# Fitting a helical minibinder to a dienelactone hydrolase domain

The binder covers a patch of helix and loop on a bacterial dienelactone hydrolase domain-containing protein, where nonpolar side chains sit among acidic ones. It has 71 residues, and its first helix makes most of the contact, helped by the second.

Target sequence: MSAVDYTVDGKTYEGYYLRAKGKDVAPVVVIAHAWGGLGDNEIEKAERVANELGYAAFAMDVYGKGKRGTTVEENQALMNPLVEDRAELQKRLAGGLAAAKQQVGVDPKNAAAIGFCFGGLCVLDMARANMDVAGVASFHGLFSPADNIPSPKISAKVLMEHGWLDPMATPEDVMAITKEMGEAGADWQMHVHGQCQHAFTTKGANNHDMGTVYNADADRRSMESLKAFLAELF

Starting binder: SEELERELLKLAIELAIAQYRHIKAVHRTRRAGLMTPELEEKFKKMAEIMKDAMEIIFELRLKAKKLRERE

Every structure and binding outcome here is a computer prediction, not a measurement. Each step mutates the reference, meaning the best binder so far, and is judged against it.

## The second helix and the far end of the first

Step 1 is I49->L/F58->R. Binder I49 has no steady partner, while F58 rests on the target's T71 and E73. The pair is predicted to weaken binding, so the starting design remains the reference. L49 is equally detached, and R58 keeps E73 but loses T71. Arginine forms no salt bridge here, so it may be giving up aromatic packing for nothing.

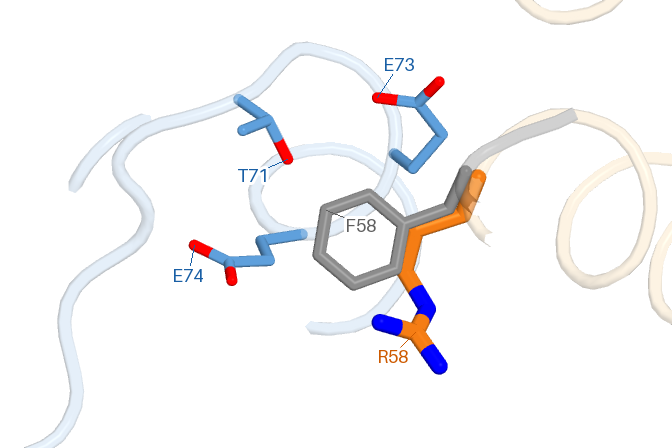
F58->R beside target T71, E73 and E74, with the old side chain gray, the new one orange and target residues blue. Each close-up shows one of several predicted models, with close polar atoms joined by dashes; the text counts only contacts that most of the models share.

Step 2 is R31->L/R61->K. R31 grazes target P145 and I149, and R61 forms a salt bridge with E73. The result is a far better predicted binder, and both mutations carry forward. L31 settles on P145, while K61 keeps the bridge and also packs against E73. Leucine plausibly suits the nonpolar proline ring, though either mutation could be responsible.

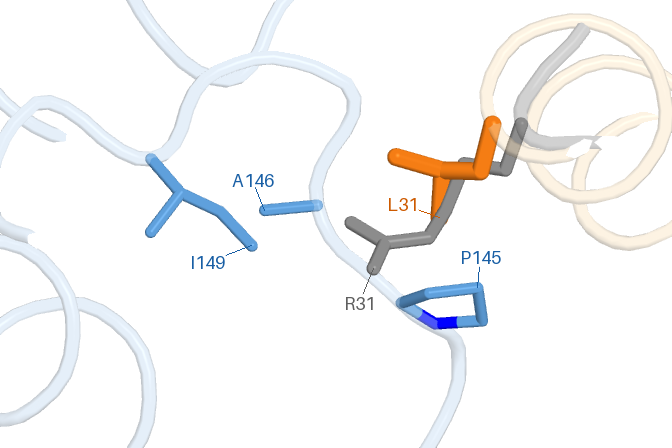
R31->L with target P145, A146 and I149.

Step 3, R28->Y, replaces an arginine paired with target D173. What this does to predicted binding is weaken it sharply, and it is dropped. Tyrosine only brushes D173 and A176, and binder H27 loses its hold on E84. The charge pair probably helps seat this stretch of helix.

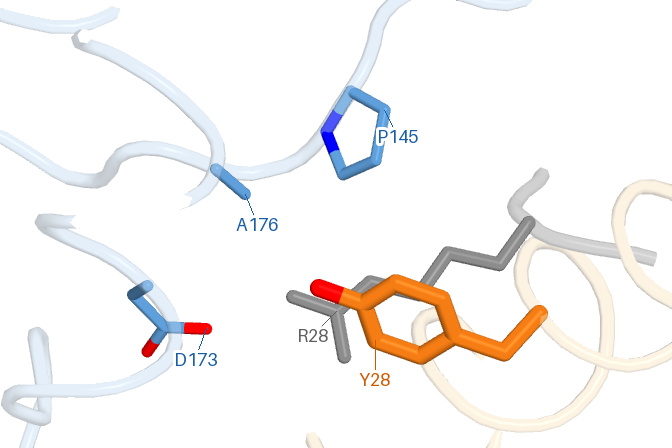
R28->Y with target P145, D173 and A176.

## Along the first helix

Step 4 is Q19->E/Y20->W. Q19 hydrogen-bonds to target Q76; Y20 lies against V83, L142, S144 and M168 and bonds to the S144 backbone. The pair is predicted to weaken binding and is discarded. E19 keeps its bond, but W20 shifts toward W35, Q76, M79 and N80, retaining only M168 of tyrosine's partners. Binder L31 also leaves P145. The larger ring may not fit tyrosine's site.

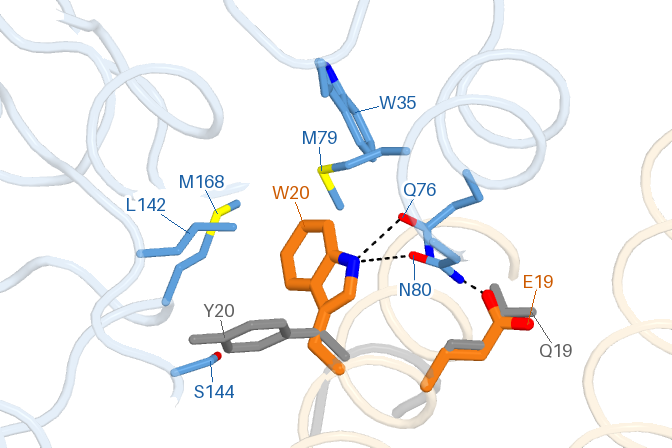
Q19->E/Y20->W with target W35, Q76, M79, N80, L142, S144 and M168.

Step 5, R28->V/L31->R, changes the residues on target D173 and P145, respectively. This makes a far poorer predicted binder, and the reference stands. R31 still packs on P145, but V28 merely skims that proline and cannot pair with D173. The lost bridge echoes step 3, although removing leucine may also cost something.

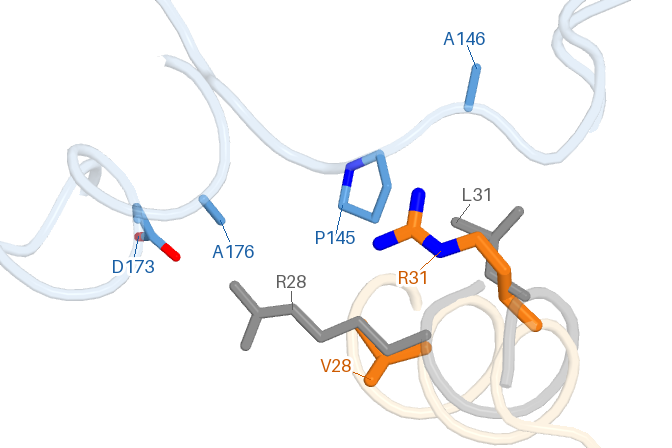
R28->V/L31->R with target P145, A146, D173 and A176.

Step 6 is Q19->N/R30->V. Q19 bonds to target Q76, and R30 is only just in reach of D147. Predicted binding falls steeply, and neither mutation is kept. The model cannot place this variant reliably, so there are no new contacts to interpret.

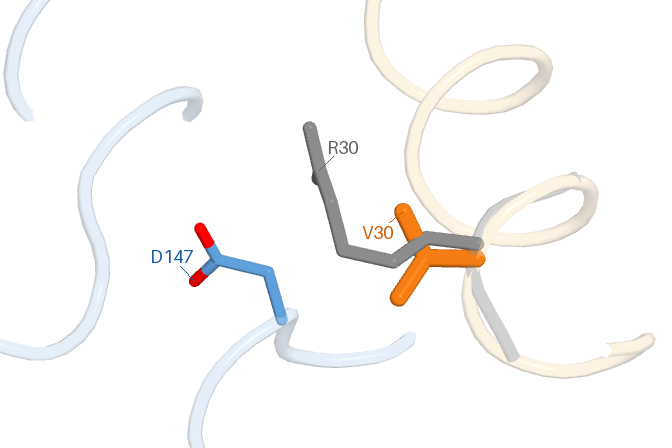
R30->V near target D147, with the variant laid onto the reference pose.

Step 7 applies Q19->N alone, again shortening the partner of target Q76. Binding is predicted to stay about the same, so the reference holds. N19 bonds to and packs against Q76, while binder A16 loses touch with it. This points to R30->V, alone or in combination, as the trouble in step 6, though arginine's faint contact hardly explains so large an effect.

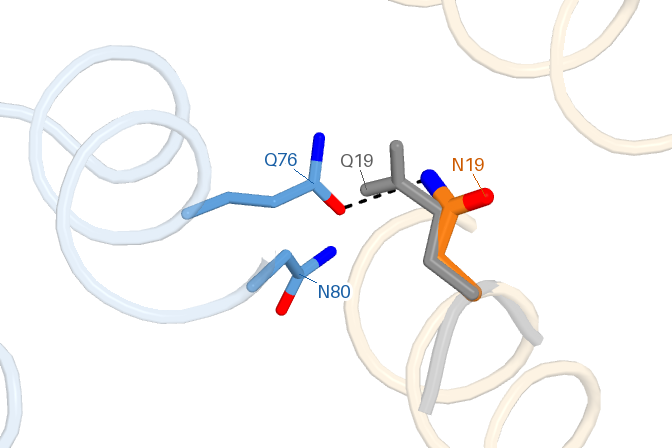
Q19->N with target Q76 and N80.

Step 8, K24->T, replaces a lysine that lies on target S144 and bridges to D173. It yields a better predicted binder and becomes the reference. Threonine keeps the packing and adds a hydrogen bond to S144. Binder R21 takes up a bridge to D173, R6 pairs with D209, and Y20 bonds to the F143 backbone. A short hydroxyl side chain seems to suit S144 while leaving the aspartate to arginines.

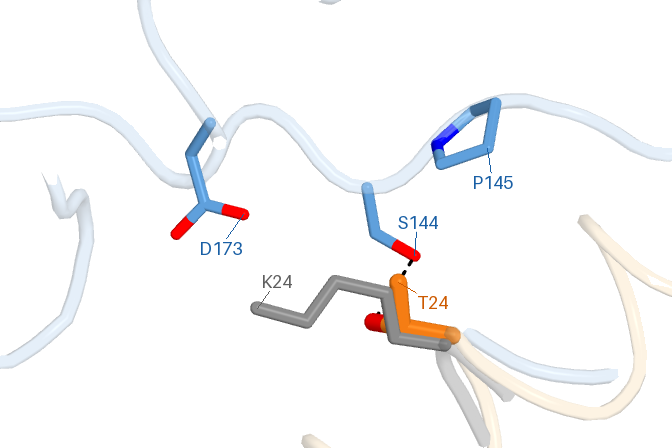
K24->T with target S144, P145 and D173.

## The stretch facing V72 and M168

Step 9 is L9->N/A12->M. L9 grazes target V72, and A12 packs against it. The expected effect is weaker binding, so both are left behind. N9 finds no steady partner, and M12 still contacts just V72. Binder K10 reaches D209, but A16 comes off W35, perhaps because methionine's bulk nudges the helix.

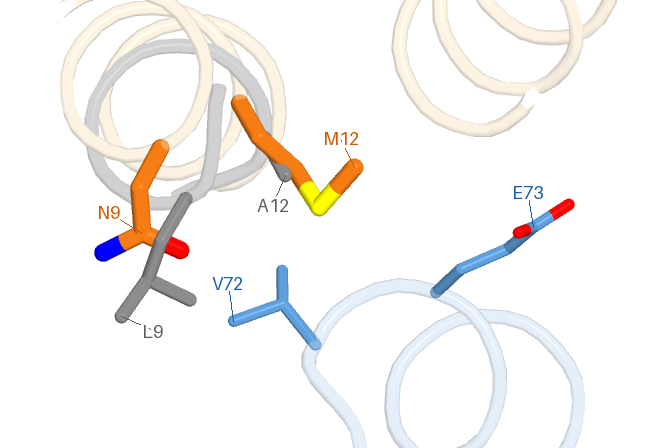
L9->N/A12->M with target V72 and E73.

Step 10 is A16->S/I17->K. A16 sits against target W35 and Q76, bonding to the latter through its backbone, and I17 rests on M168. Binding is predicted to be essentially unchanged, and the reference stays. S16 adds a hydrogen bond to Q76 but leaves W35, K17 makes only glancing contacts, and the bridge from binder R6 to D209 disappears. Gains and losses may cancel.

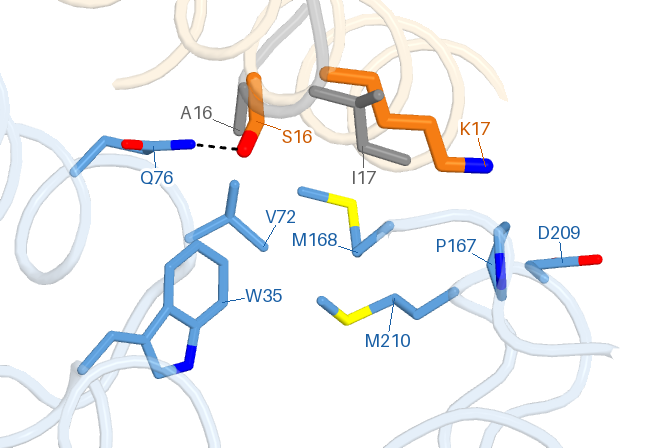
A16->S/I17->K with target W35, V72, Q76, P167, M168, D209 and M210.

## Between E84 and the P145 loop

Step 11 is I17->M/H27->L. I17 packs on target M168. H27 hydrogen-bonds to the backbones of E84 and P145 and lies against E84, R86 and D147. The variant is a far poorer predicted binder and is set aside. It has no dependable pose. Leucine cannot make histidine's side-chain hydrogen bonds, and position 17 accepted lysine in step 10, so H27->L is the likelier cause.

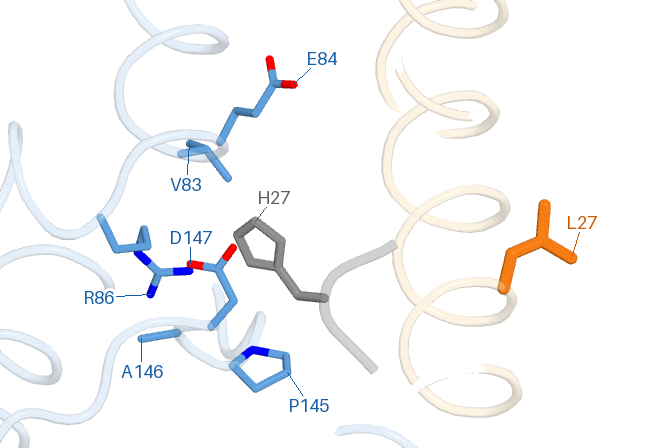
H27->L among target V83, E84, R86, P145, A146 and D147, with the variant laid onto the reference pose.

Step 12, I23->K/H27->D, changes that histidine together with an isoleucine nestled against target N80, V83 and E84. Computed binding drops sharply, and the reference is retained. Again the placement is uncertain. Aspartate may be repelled by E84 and D147, and lysine may sit poorly against V83, but their effects cannot be separated.

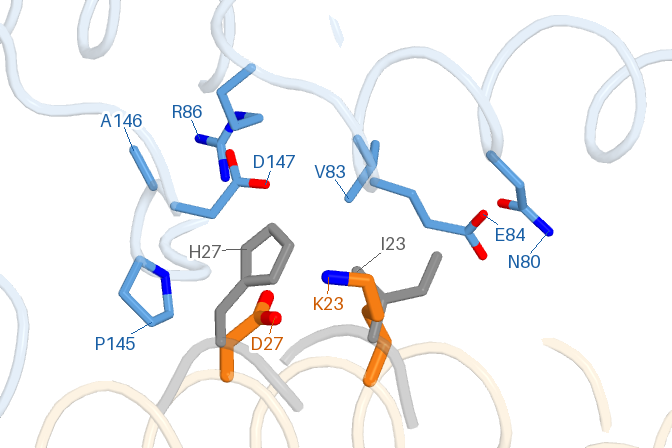
I23->K/H27->D with target N80, V83, E84, R86, P145, A146 and D147.

## Q76 and the acidic edges

Step 13 is A16->H/F58->H. A16 contacts target W35 and Q76, and F58 now packs only on E73. The pair is predicted to leave binding about level and is not adopted. H16 keeps W35 but loses Q76, which binder M54 picks up, and H58 stays on E73. Both sites appear to have room for a histidine ring.

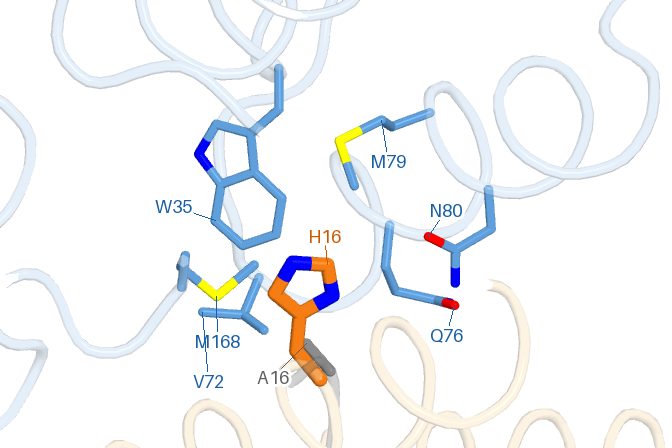
A16->H with target W35, V72, Q76, M79, N80 and M168.

Step 14 is Q19->M/K61->R. By now Q19 only brushes target Q76 and N80, while K61 packs and pairs with E73. This gives a better predicted binder, and both mutations enter the reference. M19 and binder M54 pack on Q76, and R61 maintains the bridge, though A16 and Y20 each give up a hydrogen bond involving backbone. Closer packing around Q76 may explain the gain, but neither mutation is tested alone.

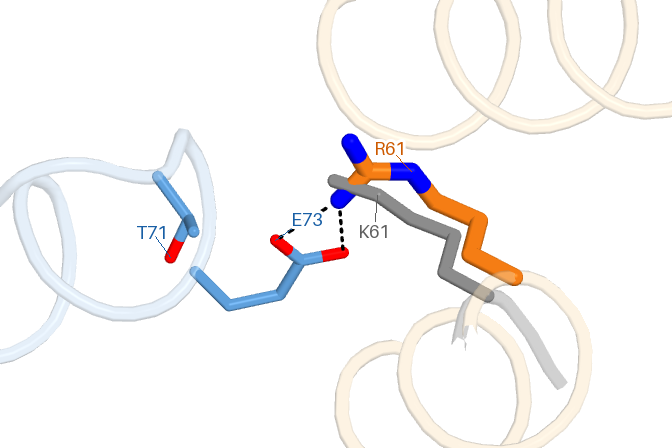
K61->R with target T71 and E73.

Step 15 is R30->Q/R61->H. R30 now packs and forms a salt bridge with target D147, and R61 pairs with E73. The effect on predicted binding is to weaken it, so the reference stays. Q30 scarcely reaches D147, and H61 has no steady contact. Both acids lose a positive partner, the likely cost.

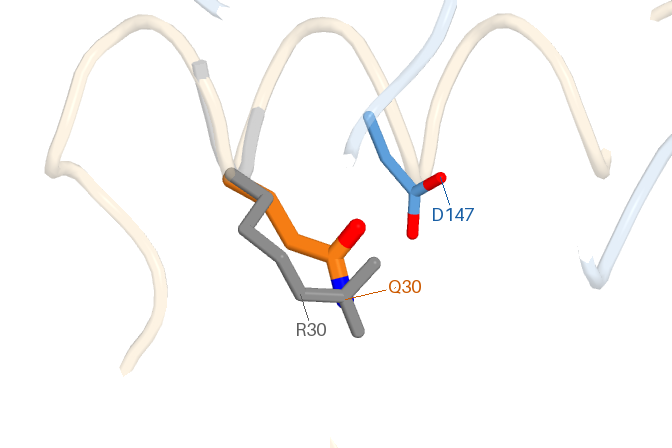
R30->Q with target D147.

## What this surface wants

The best design comes from step 14 and is predicted to bind far better than the start, with a confidently modelled interface. It carries Q19->M, K24->T and R31->L, with position 61 back at arginine.

Final binder: SEELERELLKLAIELAIAMYRHITAVHRTRLAGLMTPELEEKFKKMAEIMKDAMEIIFELRLKAKKLRERE

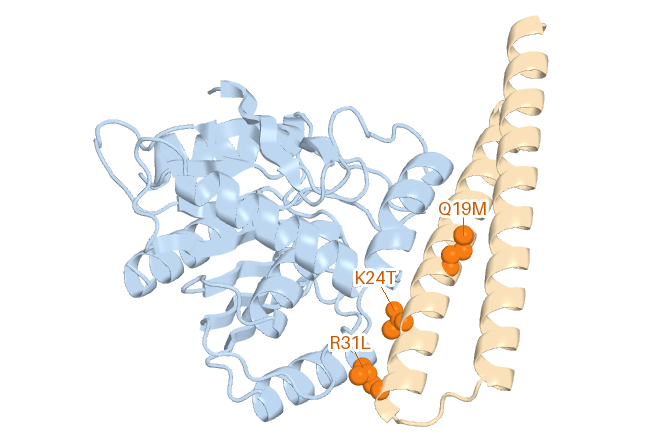
The final complex, with the target pale blue, the binder pale orange and side chains that differ from the start as orange spheres.

The predictions favor a first helix that combines packing with well-placed hydrogen bonds: Y20 against target L142, S144 and M168, a short hydroxyl at 24 for S144, and H27 spanning the E84 and P145 backbones. Nonpolar side chains accompany them, with M19 on Q76, I23 on V83 and L31 on P145, though their individual contributions are unresolved.

The target's acids favor positive partners: binder R28 and R21 for D173, R30 for D147, and arginine or lysine at 61 for E73. Position 16 looks comparatively tolerant.

The predictions argue most strongly against replacing R28 or H27 and against valine at 30, with only R28 tested alone. Paired mutations also counsel caution with tryptophan at 20, extra bulk at 12 and arginine at 58.